User: What surface of competence protein ComA does this nanobody cover?

Target sequence: MTTERMPVGQFPGFLGIESVAIDDDKVVAELPIRGEHFAPNGFVHAAVLVGLADTLCGYGCLASLPEGATGFTTVELKTNFLGAAREGTLTATAVPVHRGRSTQLWDATVTAADGRTVAVFRCTQLVLWPRG

Starting nanobody: QVQLVESGGGMVQPGGSLRLSCAASGFFIVFFGMSWVRRAPGKGPEWVSTIGPLLGKTSYAESVEGRFTISRDNAKNTLYLQMNSLKPEDTALYYCAKESQYDQDKPYDYWGQGTQVTVSS

Folding the sequences together gives this model.
């Protein structure tokens, strides 16, 4: 696992994603919960959990691009919410399910500070190639 | 808004070394493939080296492998090319280039102005 402080900015920086650790088979990161993350019901908004999971899967796909590929675009994502979060730091882990020439499939889990899984996530990304 | 600025070129004797730098602004280099491309006098562009996004997997043209090393400093948003054992054939204008993510007709969407490397006695 390579642990580097990623530059923050754009949407991942807006969310507050930090402590990103990446290798070929896994991406892990943290998101300290703050007031802007809350939905009106007093828990972290579902979209924050999606944003965290999707960001990590995107990083995994970029790190796993086949030689010659230049990027990816997300085709589909789905999240099942299994619990609620209110405080502390969220931890997310993304792992590959399928890494093909044309598509990649990544799973992510989001865990609350007490160790409970609060979301499970899967996305499909289209791998982009230069035209020949 | 996106800008790439190369520096570190100069004159050097055969067998010498130079380190090129490319300062990037307007985007984070860690998320993209970044390349060095050179153009010798009277010749077209020649790919030299690429560093990939995130984990930084590297690749090199056969003519420079073992002599050149591409690297980056993500905190400074700067790409480097360490050039050792320089030969007269390495004389060229060296460009820093950002890989295009979405324009499949263009391998690179932004280029710097280049920095001159001259290898001669």
């Amino acid at each position: 696992m390579t642990t580097e402080r990623m530059p923050v900015g754009q949407f991942p920086g807006f969310l507050g994603i930090e402590s990103v650790a990446i290798d070929d088979d896994k991406v892990v990161a943290e998101l300290p919960i703050r007031g802007e993350h809350f939905a009106p019901n007093g828990f972290v908004h579902a979209a924050v959990l999606v944003g965290l999971a999707d960001t990590l899967c995107g990083y995994g796909c970029l790190a796993s691009l086949p030689e010659g590929a230049t990027g990816f675009t997300t085709v589909e994502l789905k999240t099942n919410f299994l619990g609620a979060a209110r405080e502390g730091t969220l931890t997310a882990t993304a792992v590959p399910v399928h890494r093909g020439r044309s598509t990649q499939l990544w799973d992510a889990t989001v865990t609350a500070a007490d160790g409970r899984t609060v979301a499970v996530f899967r996305c499909t990304q289209l791998v982009l190639w230069p035209r020949g | 808004q996106v800008q790439l600025v190369e520096s570190g070129g100069g004159m050097v004797q055969p067998g010498g070394s130079l380190r090129l730098s490319c300062a990037a602004s307007g985007f984070f280099i860690v998320f993209f493939g970044m390349s060095w491309v050179r153009r010798a006098p009277g010749k077209g562009p020649e790919w030299v080296s690429t560093i990939g996004p995130l984990l930084g997997k590297t690749s090199y043209a056969e003519s420079v492998e073992g002599r050149f090393t591409i690297s980056r400093d993500n905190a400074k948003n700067t790409l480097y090319l360490q050039m050792n054992s320089l030969k007269p054939e390495d004389t060229a204008l060296y460009y820093c280039a950002k890989e295009s993510q979405y324009d499949q007709d263009k391998p690179y969407d932004y280029w710097g102005q280049g920095t001159q490397v001259t290898v001669s006695s």

Expert: The modelled site spans a ComA helix carrying Y59, L62 and A63, strand segments around I22, T70 and L128, and neighbouring loops. The starting nanobody itself cannot be placed with confidence. All structures and binding effects here come from computation, not measurement. Numbering is sequential along each chain, with no antibody scheme.

User: Taking the best design so far as the baseline, is the nanobody's K57H variant expected to keep, gain or lose binding?

Expert: It is likely to keep it. This CDR2 change trades a flexible, positive side chain for a mostly neutral ring, but neither version has a reliable pose to interpret. K57 stays.

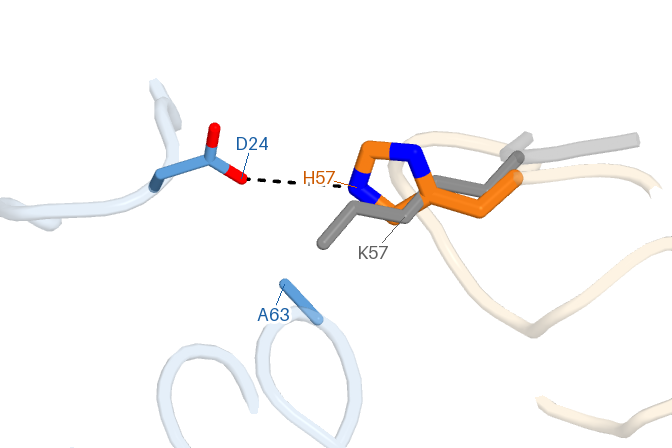
K57H is shown with target D24 and A63, with the old side chain gray, the new one orange and target residues blue. Dashes in these pictures mark polar contacts in a single prediction; only those that persist from model to model count as bonds in the text.

User: Does the L55R variant bind more tightly than the baseline?

Expert: No, predicted binding is weaker. A hydrophobic CDR2 residue becomes charged, though no dependable contacts explain the loss. L55 stays.

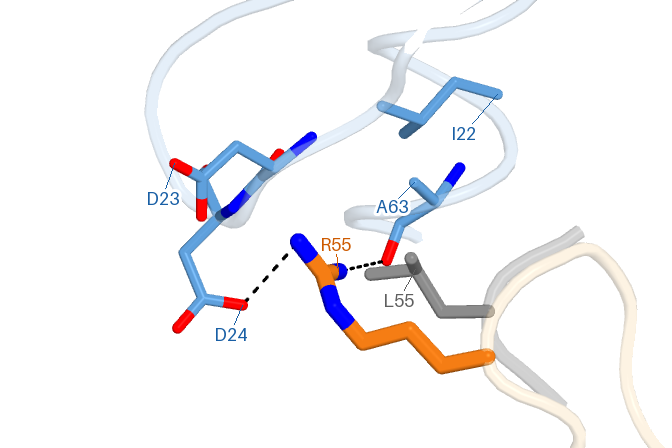
L55R is shown with target I22, D23, D24 and A63.

User: Does V30W strengthen the nanobody's hold?

Expert: No, modelled binding weakens. Tryptophan may be too bulky for this CDR1 position, but that is a guess while both poses are uncertain. V30 stays.

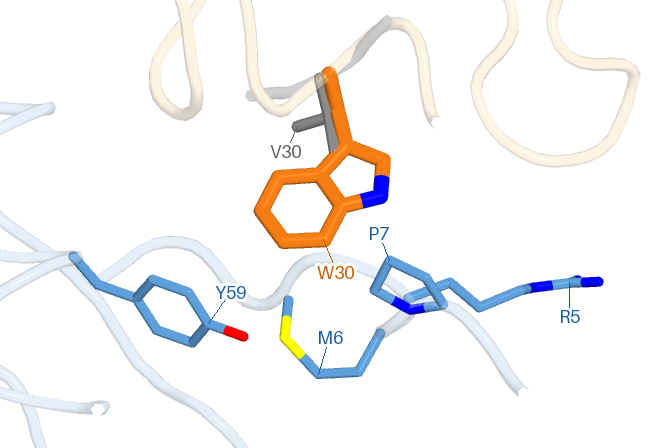
V30W is shown with target R5, M6, P7 and Y59.

User: Should G52R keep, gain or lose binding?

Expert: It is likely to gain binding. With glycine at this CDR2 position the pose is unsettled, whereas R52 hydrogen-bonds to the backbone of target L65. Arginine's reach and hydrogen-bond donors plausibly help anchor the loop. G52R enters the baseline.

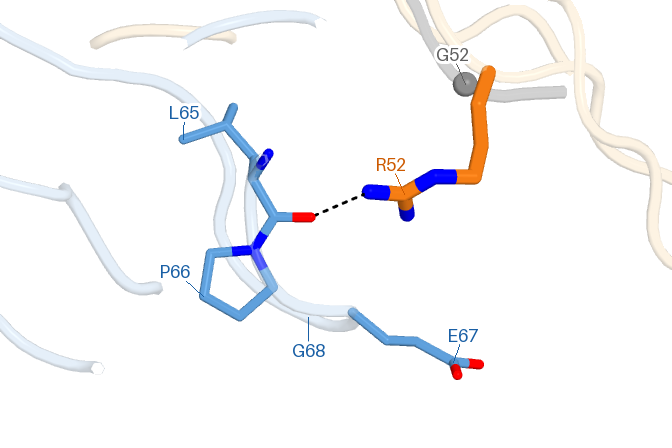
G52R is shown with target L65, P66, E67 and G68.

User: Does L55Y bind more tightly than this baseline?

Expert: No, it is predicted to bind far more weakly. Binder L55 rests against target I22, D23, D24 and A63, and with tyrosine the nanobody has no clear placement. The larger ring may not fit there, and L55 stays.

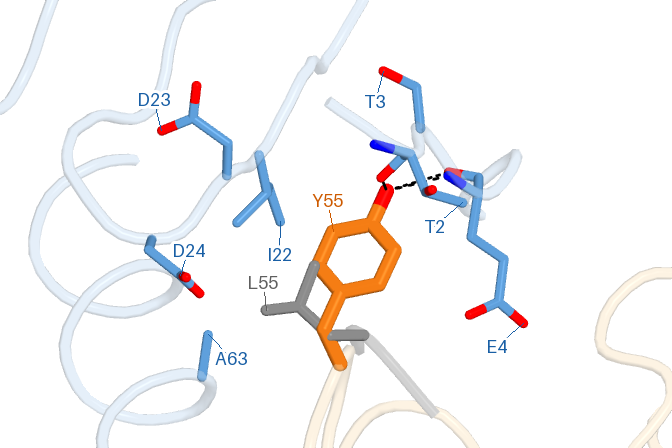
L55Y is shown with target residues including I22, D23, D24 and A63.

User: Does F31W strengthen the hold?

Expert: No, computed binding stays roughly where it is. In CDR1, F31 contacts target M6, P7, Y59 and L62. Tryptophan keeps all but M6, and binder N74 loses its hydrogen bond to target E4. Either aromatic ring seems to suit this largely hydrophobic patch. F31 stays.

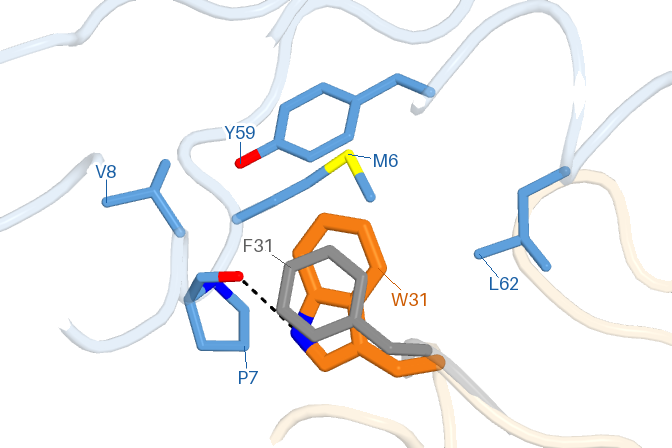
F31W is shown with target M6, P7, V8, Y59 and L62.

User: Is L55F expected to keep, gain or lose binding?

Expert: It is likely to lose a great deal. Leucine's packing against target I22, D23, D24 and A63 gives way to an uncertain pose. Phenylalanine lacks tyrosine's hydroxyl yet also fares badly, which suggests a problem of size or shape. L55 stays.

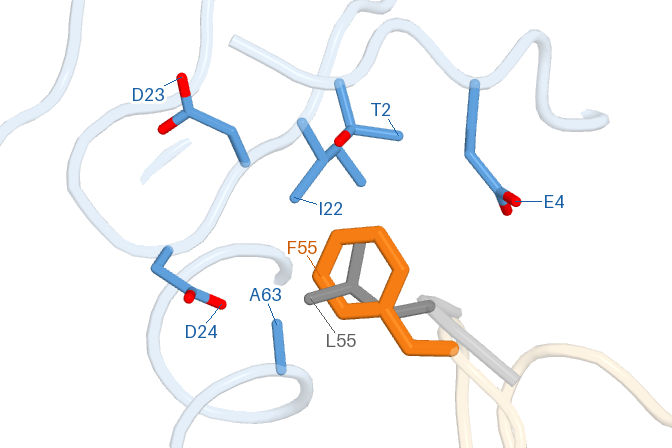
L55F is shown with target residues including I22, D23, D24 and A63.

User: Does V30I bind more tightly than the baseline?

Expert: Yes, predicted binding is tighter. Binder V30 touches target P7, while isoleucine reaches E4 as well, although the hydrogen bond from binder N74 to target E4 disappears. A small extension appears useful where tryptophan's bulk, tried on the starting design, does not. V30I is carried forward.

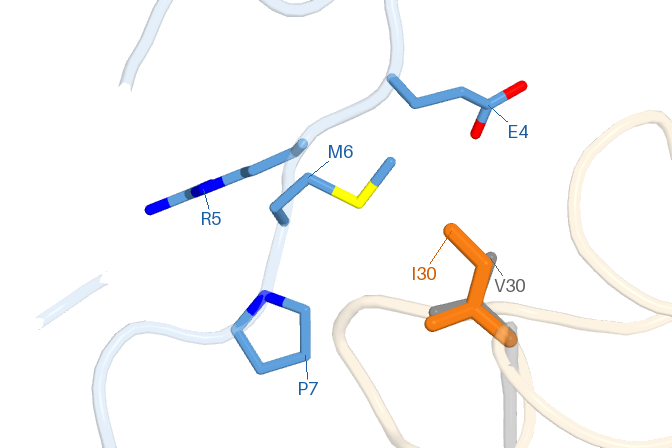
V30I is shown with target E4, R5, M6 and P7.

User: Does Q101V strengthen the hold?

Expert: Yes, it strengthens modelled binding. In CDR3, Q101 lies against target G71 and hydrogen-bonds through its backbone to target T70. Valine keeps that bond but loses the G71 contact, and binder I30 loses touch with target E4. These contacts do not explain the gain. Q101V joins the baseline.

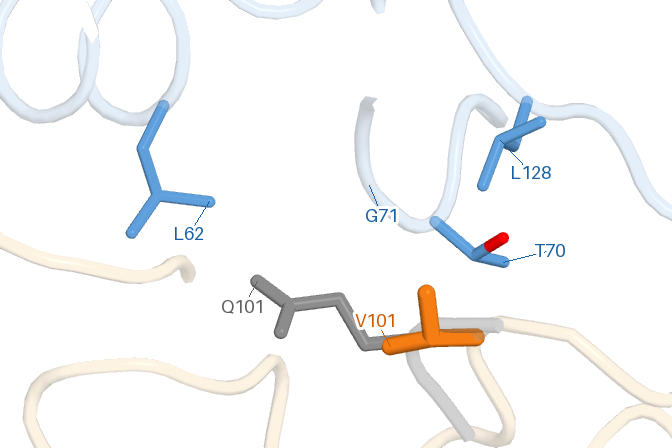
Q101V is shown with target L62, T70, G71 and L128.

User: Should F31V keep, gain or lose binding?

Expert: A large loss is expected. Binder F31 covers target M6, P7, Y59 and L62, and with valine no reliable pose emerges. Since tryptophan is tolerated, valine is probably too small to span the patch. F31 stays.

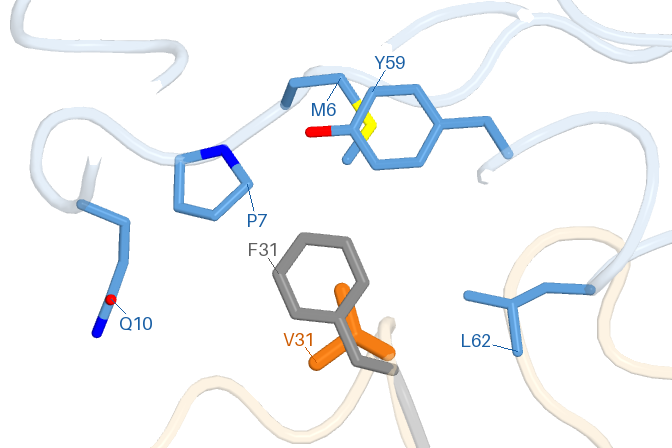
F31V is shown with target M6, P7, Q10, Y59 and L62.

User: Does R52I bind more tightly than the baseline?

Expert: No, predicted binding is far weaker. Isoleucine's side chain cannot replace arginine's hydrogen bond to the target L65 backbone, and the nanobody's position becomes uncertain. That supports an anchoring role for R52, which stays.

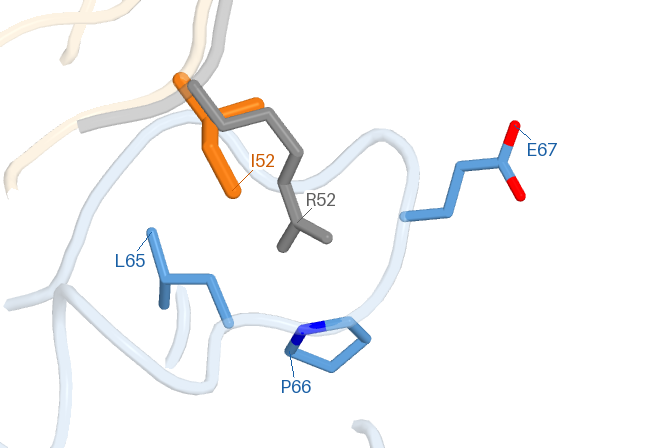
R52I is shown with target L65, P66 and E67.

User: Does L55Y strengthen the hold now that the baseline includes V30I/Q101V?

Expert: No, computed binding is again far weaker. Leucine still sits against target I22, D23, D24 and A63, while tyrosine again leaves the pose unresolved. The changes elsewhere apparently do not compensate, and L55 stays.

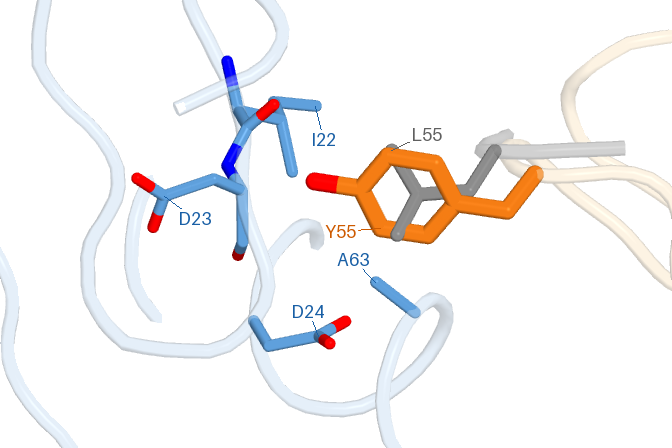
L55Y is shown with target I22, D23, D24 and A63.

User: Is P53L expected to keep, gain or lose binding?

Expert: It is likely to lose binding heavily. Binder P53 contacts target L62, and the leucine variant cannot be placed reliably. Proline restricts the backbone, so it may hold CDR2 in a shape that presents its neighbours to the target. P53 stays.

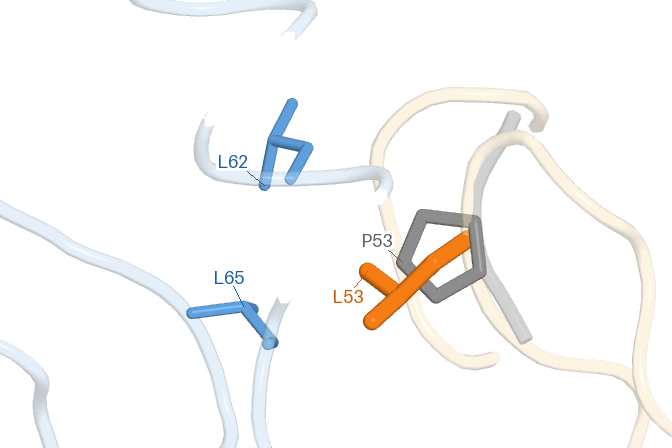
P53L is shown with target L62 and L65.

User: Does P107L bind more tightly than the baseline?

Expert: Yes, it is predicted to bind more tightly. In CDR3, P107 makes no consistent target contact, whereas leucine packs against target P130. Binder E99 and V101 also gain packing with target T70 and G71, respectively. In exchange, binder V101 loses its backbone hydrogen bond to target T70, and binder Q104 loses contact with target P130. The gain may reflect the new hydrophobic contact, a resettled loop or both. P107L is carried forward.

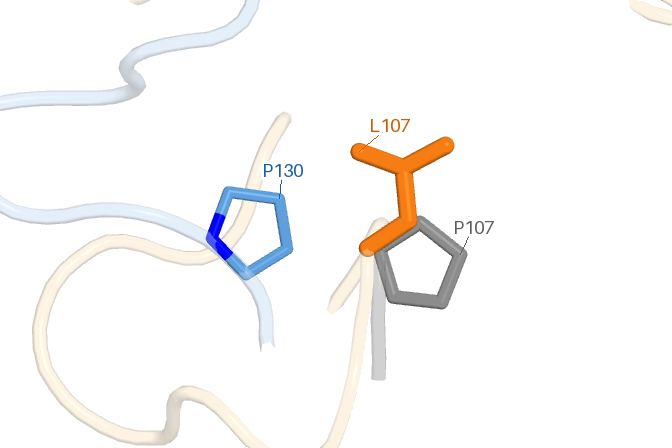
P107L is shown with target P130.

User: Does V101N strengthen the hold?

Expert: No, modelled binding weakens. Binder V101 now rests on target G71, while asparagine only grazes target T70, G71 and L128. With valine ahead of both glutamine and asparagine, this position seems to prefer a compact nonpolar side chain to an amide. V101 stays.

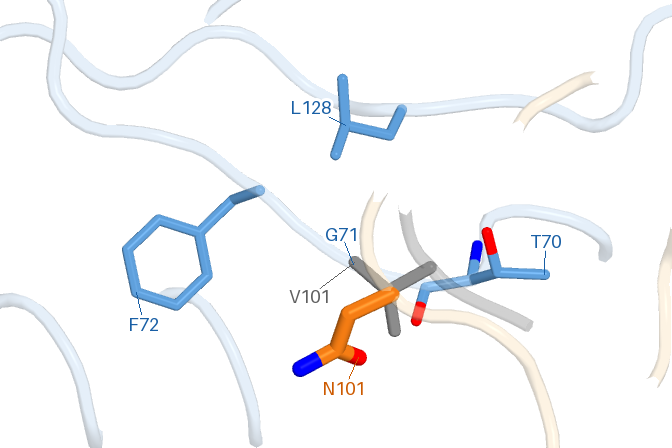
V101N is shown with target T70, G71, F72 and L128.

User: Should R52H keep, gain or lose binding?

Expert: It is likely to lose binding. Arginine's bond to the target L65 backbone gives way to a glancing contact with target E67, although binder N74 regains its hydrogen bond to target E4. Histidine can donate a hydrogen bond but is probably too short here. R52 stays.

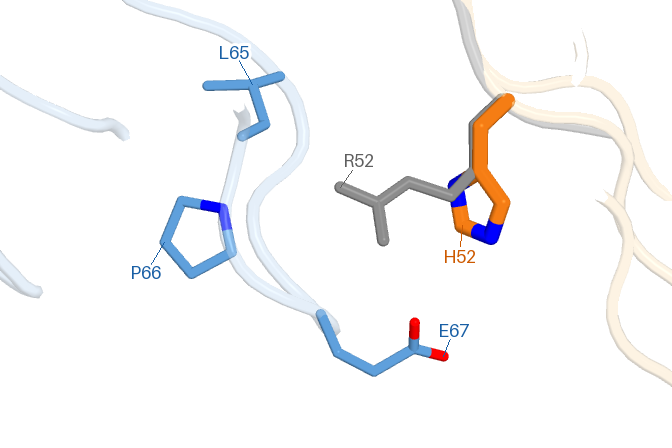
R52H is shown with target L65, P66 and E67.

User: Does Q104H bind more tightly than the baseline?

Expert: No, predicted binding is weaker. In CDR3, Q104 hydrogen-bonds to the backbone of target W129, pairs backbone to backbone with target R131, and packs against both. Histidine keeps the bonds but loses the packing, suggesting that flexible glutamine follows this loop more closely than a ring can. Q104 stays.

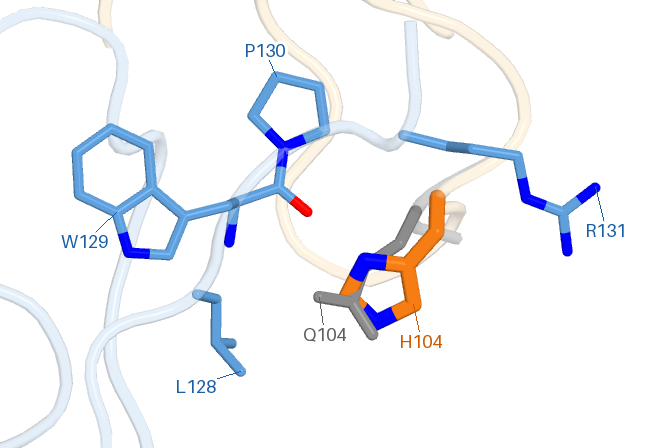
Q104H is shown with target L128, W129, P130 and R131.

User: Which variant ranks highest overall?

Expert: The V30I/G52R/Q101V/P107L variant does. It is predicted to bind far better than the start, and its interface is modelled with confidence.

Final sequence: QVQLVESGGGMVQPGGSLRLSCAASGFFIIFFGMSWVRRAPGKGPEWVSTIRPLLGKTSYAESVEGRFTISRDNAKNTLYLQMNSLKPEDTALYYCAKESVYDQDKLYDYWGQGTQVTVSS

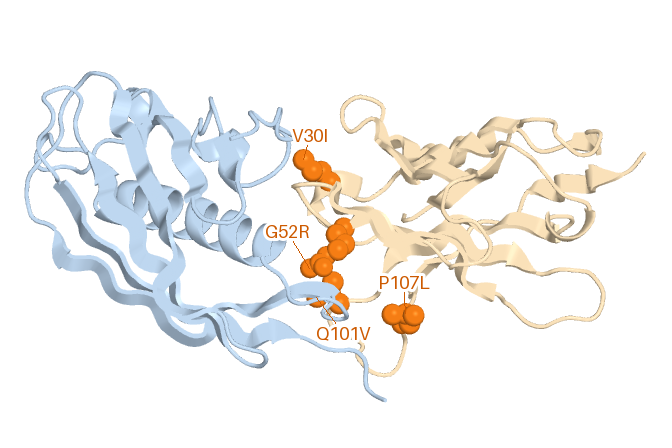
The whole final complex is shown with the target pale blue, the binder pale orange and side chains that differ from the start as orange spheres.

User: What does this target want from a binder?

Expert: The predictions favor hydrophobic cover over the target's helix and the loop around P7, with polar contacts nearby. In CDR1, that means isoleucine at 30 against target P7 and an aromatic ring at 31 against target P7 and Y59.

In CDR2, they favor arginine at 52 to reach the target L65 backbone, proline at 53 against target L62, and leucine at 55 beside target I22 and A63. Binder K57 forms a salt bridge with target D24, though its only test, on the uncertain starting pose, shows little effect.

In CDR3, they favor compact valine at 101 against target G71, glutamine at 104 to both bond and pack with target W129 and R131, and leucine at 107 against target P130.

Other contacts are untested. These include binder F28 on target P7 and Q10, binder L54 across the target helix, binder Y102 on target L128, and a salt bridge from binder D105 to target R131.

The predictions argue most strongly against tyrosine or phenylalanine at binder position 55, valine at 31, isoleucine at 52 and leucine at 53. They also disfavor tryptophan at 30, arginine at 55, asparagine at 101 and histidine at 52 or 104.